A nanobody against a cyanobacterial helix-turn-helix protein

The surface covered by this nanobody lay across helices, strands and connecting loops of a helix-turn-helix protein from Cyanophyceae. It combined nonpolar side chains with acidic and basic ones and stretches of exposed backbone. All structures and binding effects described here were computed, and none was measured.

Target sequence: MGLVKLRIKEFAAREGWTLKEVSERSKVPYSTVKSYAVSPGMVMADLTALRRLARTFDVLIEDLFDVVEE

Starting binder: EVQLVESGGGLVQPGGSLRLSCAASGRIGRTLAMGWYRQAPGKGRELVAGIIVPVNTTGYADSVKGRFTISRDNAKNTLYLQMNSLRPEDTAVYYCAFLQATDSGRPGDGALYWGQGTLVTVSS

Structure prediction before any mutation:
């Protein structure tokens, strides 16, 4: 059983963006962006946020996911 | 073009159970994520349970953990939510949502589909 880590910090660093800028550009609330970015592993994420973040980073939705083994 | 139809809502007493179904039809491509959301009167829509398909994980909001179970059938065209030990605060319109990969192949593309909702009322 895997956990999901969202590659938000990685893509933000690629763009040179702060998490606040990610929030502003994606229109995902900052608390959500922060929570997803700092989570060591997740089992679910808001589908609207996933779509918005992928569009903002110009990546495929499945590229947001990293599988994290325990 | 995916159509989602929820069913299984109704009136139930506290402590009771309901099973919600979400049948997907139409041009069903590759599903990336699925979830059940709910919206109580005067409140925003919240995610209560979800599946991330590529990694096959399931997750729950803290308010429903241990009481609700999300599942899907082997054909993966139907999503379920088993709701046990229902409480008045679970009263809401429940929506299923599917996030599909699109045919366009453009980065950031995805199609988010919503059902019309099914009402769950928990009241004595």
């Amino acid at each position: 059983m895997g956990l999901v880590k969202l590659r938000i910090k990685e893509f933000a660093a690629r763009e040179g963006w702060t998490l606040k800028e990610v929030s502003e550009r994606s229109k995902v609330p900052y608390s959500t962006v922060k929570s997803y970015a700092v989570s060591p592993g997740m089992v679910m994420a808001d589908l609207t946020a996933l779509r918005r973040l992928a569009r903002t980073f110009d990546v495929l939705i499945e590229d947001l996911f990293d599988v994290v083994e325990e | 073009e995916v159509q989602l139809v929820e069913s299984g809502g109704g009136l139930v007493q506290p402590g009771g159970s309901l099973r919600l179904s979400c049948a997907a039809s139409g041009r069903i491509g590759r599903t990336l994520a699925m979830g059940w959301y709910r919206q109580a009167p005067g409140k925003g829509r919240e995610l209560v349970a979800g599946i991330i398909v590529p990694v096959n994980t399931t997750g729950y909001a803290d308010s429903v953990k241990g009481r609700f179970t999300i599942s899907r059938d082997n054909a993966k065209n139907t999503l379920y939510l088993q709701m046990n030990s229902l409480r008045p605060e679970d009263t809401a319109v429940y929506y299923c949502a599917f996030l599909q990969a699109t045919d366009s192949g453009r980065p950031g593309d995805g199609a988010l589909y919503w059902g019309q909702g099914t009402l769950v009322t928990v009241s004595s």

Residues are numbered sequentially along each chain, not by an antibody scheme. At the start, the binder's framework placed Tyr37 against target Asp46 and the backbone of target Leu47, and its own Leu47 against target Met44. Of the three binding loops, CDR1 met target Leu47, Ile61 and Glu62, CDR2 covered the area around target Val4, Val43 and Phe65, and CDR3 lay along the target from Leu47 to Ile61. Each round altered the best design so far, called the template.

Round 1 introduced L32N and T57V, and the predicted interaction with the target suffered greatly. Binder Leu32 had rested against target Ile61 and Glu62, while binder Thr57 had hydrogen-bonded to the backbone of target Val43. The variant could not be placed reliably. Asparagine offers less nonpolar surface than leucine, and valine lacks threonine's hydroxyl, so either change may have been costly.

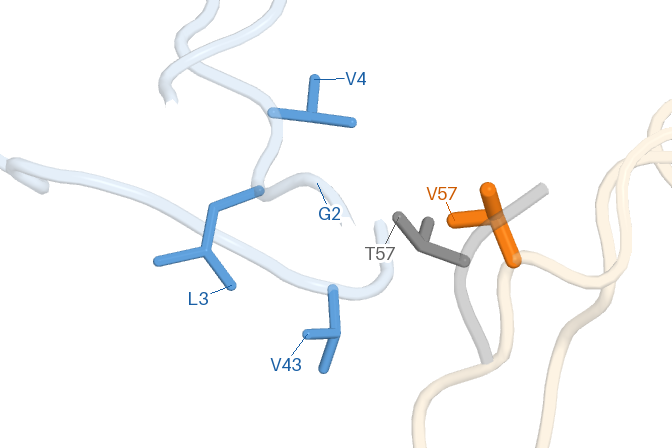
T57V laid onto the template's pose near target Gly2, Val4 and Val43, with the old side chain gray, the new one orange and target residues blue. Throughout, dashed lines are the polar contacts of just the one model drawn; only those that persist from model to model count as bonds in the text.

In round 2, the binder carrying P54V and A111K showed about the same predicted affinity as the template. Neither original residue had a steady partner. Val54 now met target Glu62 and Phe65, and Lys111 grazed target Arg51. Binder Gly59 gained a backbone hydrogen bond to target Val43, but binder Leu99 left target Leu50. Gains and losses may have cancelled, and the template was kept.

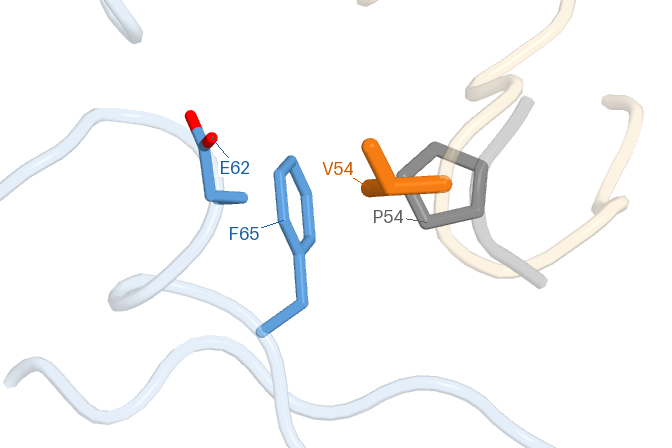
P54V beside target Glu62 and Phe65.

For the V55I and A111K variant of round 3, computed affinity was also similar to the template's. Binder residue 55 moved from target Val4 and Val67 to Glu62 and Phe65, and Lys111 again only brushed target Arg51. Binder Pro54 reached target Glu62, but binder Arg30 lost its salt bridge to that residue, and binder Leu99 traded target Leu47 and Leu50 for Arg51. Contacts were rearranged without evident profit, and neither change was kept.

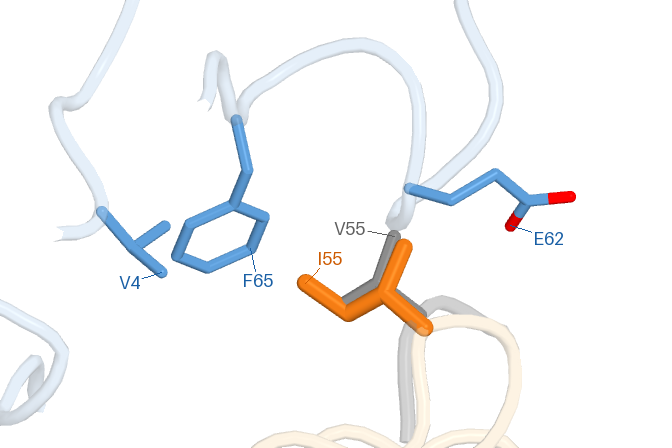
V55I near target Val4, Glu62 and Phe65, with the template laid onto the variant's pose.

Round 4 brought G59L and P107Y, and the modelled interaction suffered severely. Binder Gly59 had lain close to target Val43 and Met44, and binder Pro107 against target Asp58 and Val59. No dependable arrangement emerged for the variant. Leucine may have needed more room than the glycine left, or CDR3 may have missed the backbone restraint that proline's ring imposes.

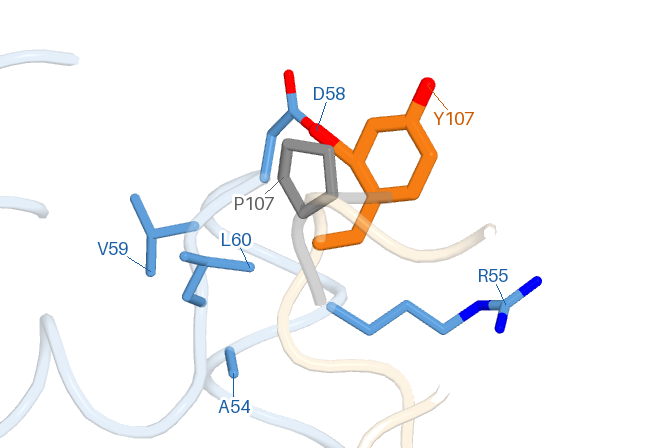
P107Y beside target Asp58, Val59 and Leu60.

Compared with the template, the round 5 binder carrying L99F and P107V showed a large loss of predicted affinity. Binder Leu99 had sat among target Leu47, Leu50 and Ile61. Both changes preserved nonpolar character, which suggested that shape mattered here or at the proline, although the variant's position was too uncertain to show how.

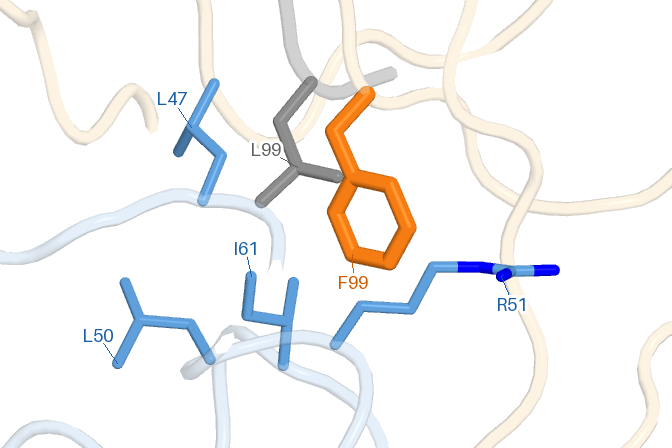
L99F among target Leu47, Leu50, Arg51 and Ile61.

With I52S and G108E in round 6, expected affinity was lower than the template's. Binder Ile52 had touched target Val4, Met44 and Phe65, a nonpolar group that a small, polar serine would cover poorly. Binder Gly108 had shared a backbone hydrogen bond with target Val59, perhaps in a conformation less accessible to glutamate. The new contacts could not be established.

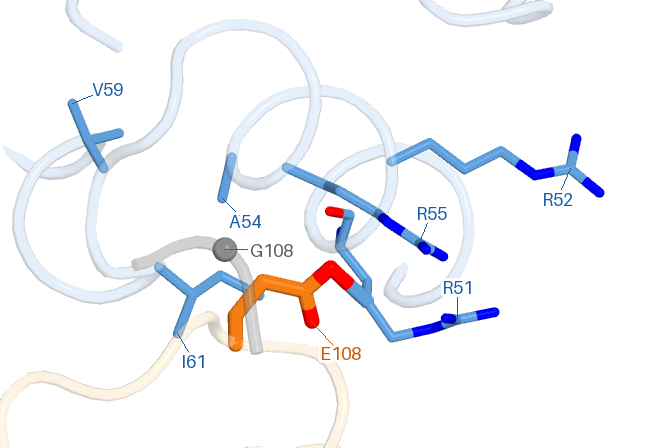
G108E near target Arg51, Ala54, Arg55 and Val59.

Round 7 paired I52E with P107F, and the predicted interaction suffered heavily. The variant had no well-defined binding mode. In the old one, glutamate would have pressed a charge against target Val4, Met44 and Phe65, while phenylalanine would have replaced the compact proline beside target Asp58 and Val59. The starting design remained the template.

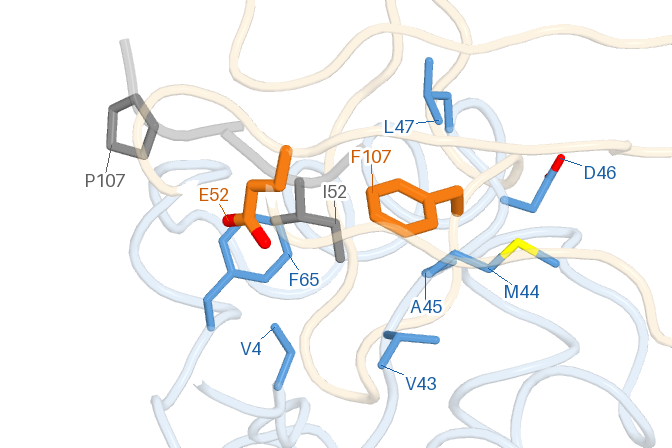
I52E and P107F laid onto the template's pose, with target residues including Val4, Met44 and Phe65.

In round 8, the binder carrying V55I and G110T showed a large gain in predicted affinity and became the template. Ile55 lay against target Phe65, whereas valine had touched target Val4 and Val67. Thr110 kept the glycine's backbone hydrogen bond to target Arg51. Binder Tyr37 gained packing against target Leu47, and binder Pro54 against target Glu62. Binder Leu99 shifted from target Leu47 and Leu50 to Arg51, and binder Gly108 lost its bond to target Val59.

Because V55I had brought no gain alongside A111K, the result pointed to G110T or to the combination. Threonine restricts a backbone more than glycine does and may have steadied CDR3, but the contacts alone did not explain so large an effect.

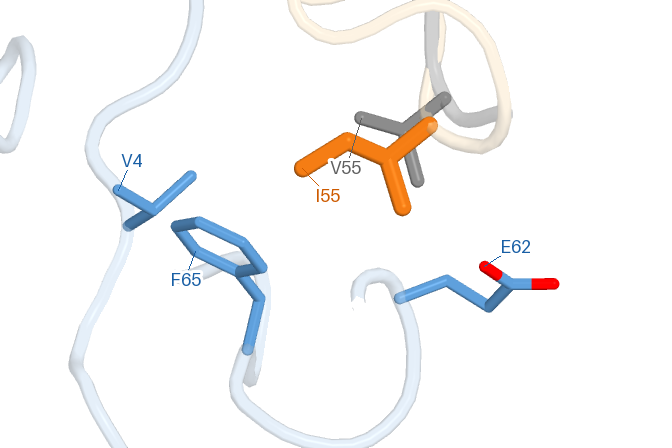
V55I beside target Val4, Glu62 and Phe65, with the earlier binder laid onto the variant's pose.

The I55Y and P107R variant of round 9 had a much lower computed affinity than the new template. Tyr55 retained target Phe65, leaned on target Glu62 and hydrogen-bonded to its backbone. Arg107 kept target Asp58 and Val59 but lost Leu60, which the proline had reached in this template. Binder Thr110 even added a hydrogen bond to target Arg51. These contacts did not account for the decline, though a looser CDR3 without proline might have contributed.

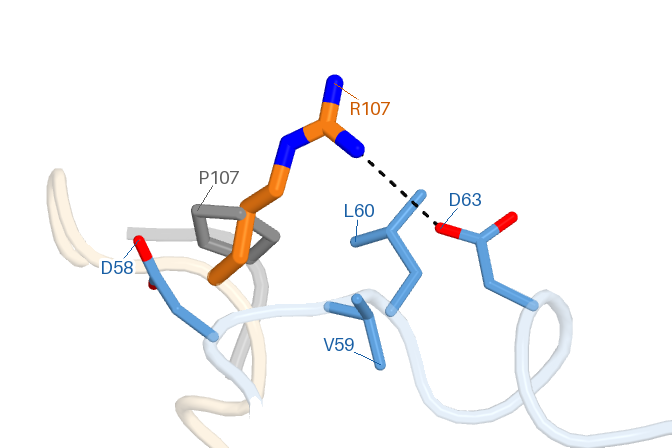
P107R beside target Asp58, Val59, Leu60 and Asp63.

Round 10 combined I55Q and L112W, and the modelled interaction suffered badly. Binder Ile55 had covered target Phe65, and binder Leu112 had fitted against target Leu47 and Thr48. With no trustworthy structure for the variant, the plausible causes were a polar amide facing the aromatic ring and an indole too bulky for the space beside the helix.

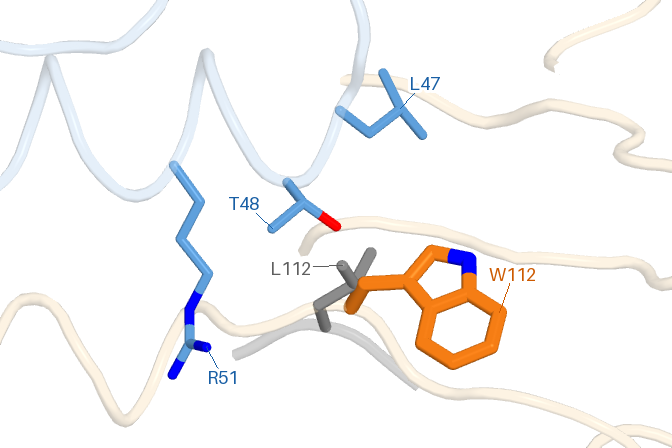
L112W laid onto the template's pose near target Leu47, Thr48 and Arg51.

Relative to the template, the round 11 binder carrying P54V and N56F gained predicted affinity, and both changes were carried forward. Val54 touched target Glu62 as the proline had, and binder Ile55 now reached that residue too. Binder position 56 had no steady target contact either before or after. The benefit may have come from a reshaped CDR2, but it could not be assigned to either change, and P54V had been part of a neutral pair in round 2.

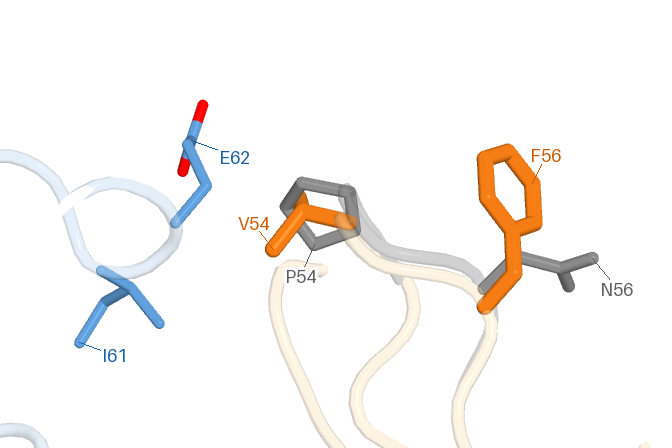
P54V and N56F with target Ile61 and Glu62.

For G35I and R106H in round 12, expected affinity fell far below the template's. Binder Arg106 had formed a salt bridge with target Asp58, which a shorter, mostly uncharged histidine would struggle to preserve. Binder Gly35 had lain just within reach of target Leu47, possibly with no room for isoleucine. Where the variant sat remained unresolved.

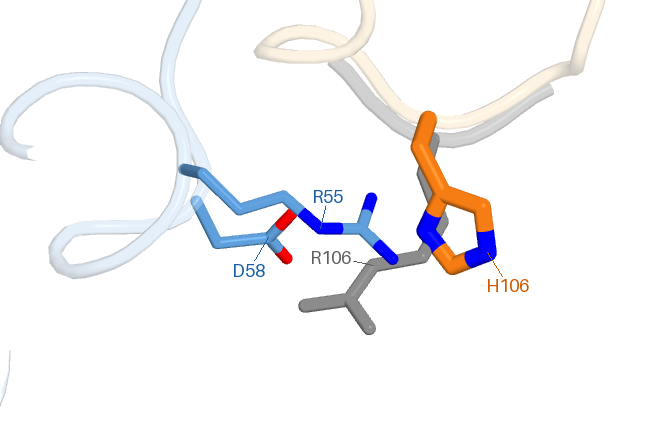
R106H beside target Arg55 and Asp58.

Round 13 introduced T57W and P107L, and the predicted interaction suffered. Binder Thr57 had by now only skimmed target Met1, Val4 and Val43, whereas tryptophan spread over target Met42, Val43 and Met44. Leu107 kept target Leu60 but gave up Asp58 and Val59. The loss in CDR3 may have outweighed any benefit of broader packing in CDR2.

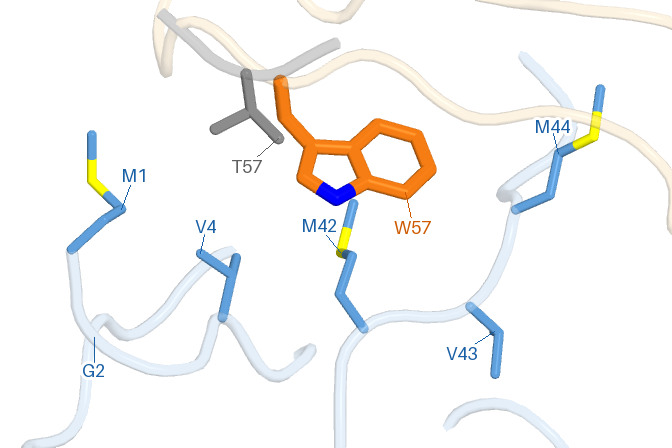
T57W near target Val4, Met42, Val43 and Met44.

In round 14, the binder carrying G35Y and I55E showed a steep loss of computed affinity against the template and could not be located with confidence. Tyrosine would have added bulk where glycine had just approached target Leu47. Glutamate would have replaced a nonpolar contact with target Glu62 and Phe65, bringing like charges together. Crowding and repulsion were both reasonable explanations.

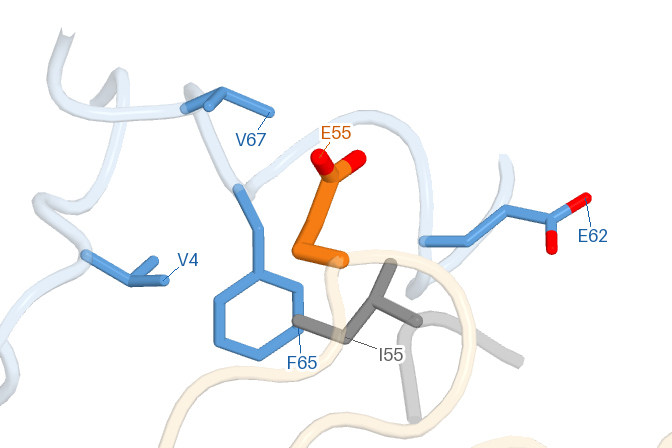
I55E near target Val4, Glu62, Phe65 and Val67.

The G59F and G108P variant of round 15 had far lower predicted affinity than the template. Binder Gly59 had lightly touched target Val43 and Met44, and binder Gly108 had skirted the target between Arg51 and Val59. No reliable complex was obtained. As in rounds 4 and 6, the glycines may have supplied clearance or backbone freedom that their replacements lacked.

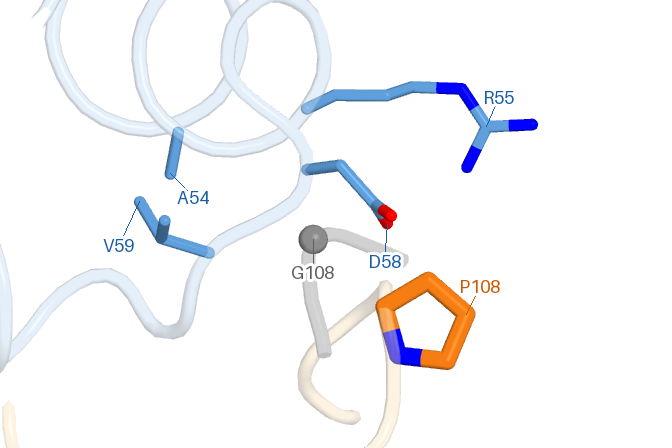
G108P beside target Ala54, Arg55, Asp58 and Val59.

Round 16 made the changes G50I and D109E, and the modelled interaction was essentially unaffected. Ile50 packed against target Val43, Met44 and Leu47, where glycine had scarcely reached Met44. The longer Glu109 turned a glancing contact with target Arg55 into a salt bridge. Binder Ile52 gained target Val43, while binder Tyr37 lost its packing against target Asp46. The added contacts may have been offset by strain or by the cost of shedding water, and the template stayed.

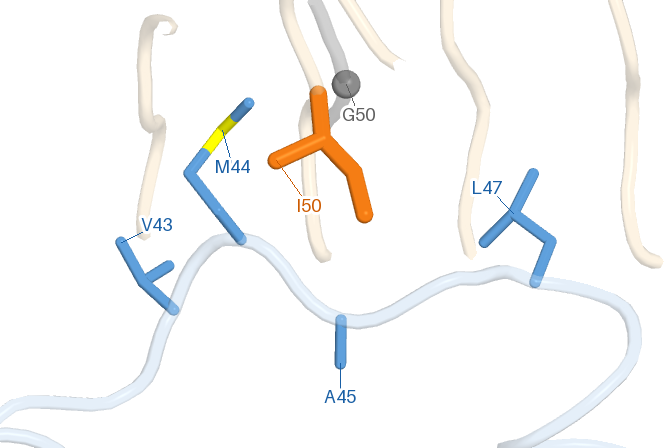
G50I among target Val43, Met44, Ala45 and Leu47.

Compared with the template, the round 17 binder carrying T57E and P107S lost predicted affinity. Glu57 settled against target Val4, which threonine had only brushed. Ser107 hydrogen-bonded to target Asp58 and the backbone of target Val59, but no longer touched target Leu60. The new bonds apparently did not repay the loss of proline, the placing of a charge beside valine, or both.

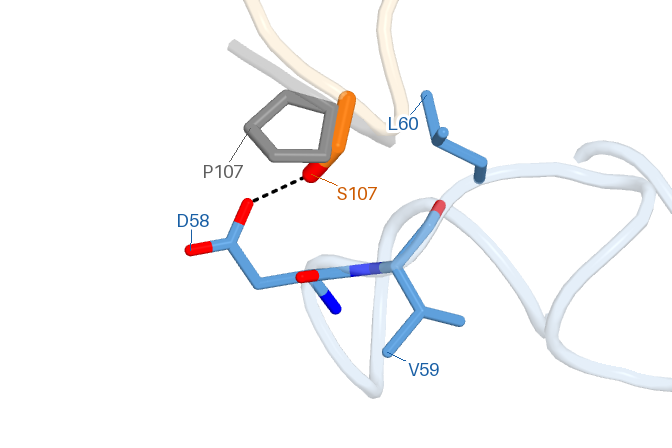
P107S beside target Asp58, Val59 and Leu60.

With A33S and L99Y in round 18, expected affinity was far lower than the template's. Binder Ala33 had rested on target Leu47, and binder Leu99 on target Arg51 and Ile61. The variant's placement was uncertain, but both changes would have brought hydroxyl groups into packed sites, and tyrosine, like phenylalanine earlier, may have been too large.

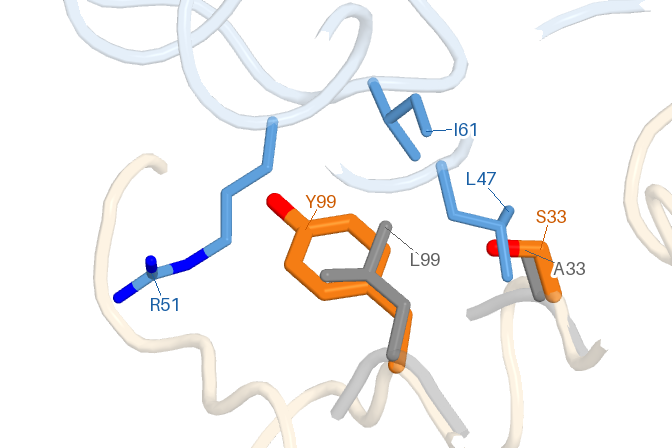
L99Y and A33S with target Leu47, Arg51 and Ile61.

The best design was therefore the template from round 11, carrying P54V, V55I, N56F and G110T. Its interface was modelled with confidence, and its predicted binding was far better than that of the starting binder.

Final binder: EVQLVESGGGLVQPGGSLRLSCAASGRIGRTLAMGWYRQAPGKGRELVAGIIVVIFTTGYADSVKGRFTISRDNAKNTLYLQMNSLRPEDTAVYYCAFLQATDSGRPGDTALYWGQGTLVTVSS

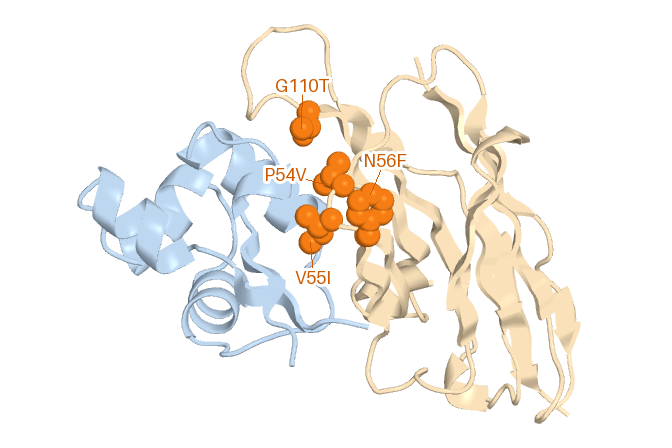
The whole final complex, with the target pale blue, the binder pale orange and the side chains that differ from the start as orange spheres.

Overall, the predictions favored a binder that met this target with small or medium nonpolar side chains. Binder Ala33 and Leu112 covered target Leu47, binder Leu32 and Leu99 covered target Ile61, binder Leu47 and Ile52 met target Met44, and binder Ile52 and Ile55 met target Phe65. Polar anchors ran from binder Tyr37 to target Asp46 and the Leu47 backbone, from binder Arg106 to target Asp58, and from the backbone of binder Thr110 to target Arg51. The favored changes came as pairs, Ile55 with Thr110 and Val54 with Phe56.

Since every round made two changes, the cautions for single binder positions remained inferences. The predictions favored keeping Pro107 against target Asp58, Val59 and Leu60, as every variant without it fared worse, and keeping glycine at 35, 59 and 108. They disfavored polar or charged replacements at 32, 33, 52 and 55, and aromatic ones at 99 and 112. Extra hydrogen bonds, salt bridges or packing did not by themselves ensure better predicted binding.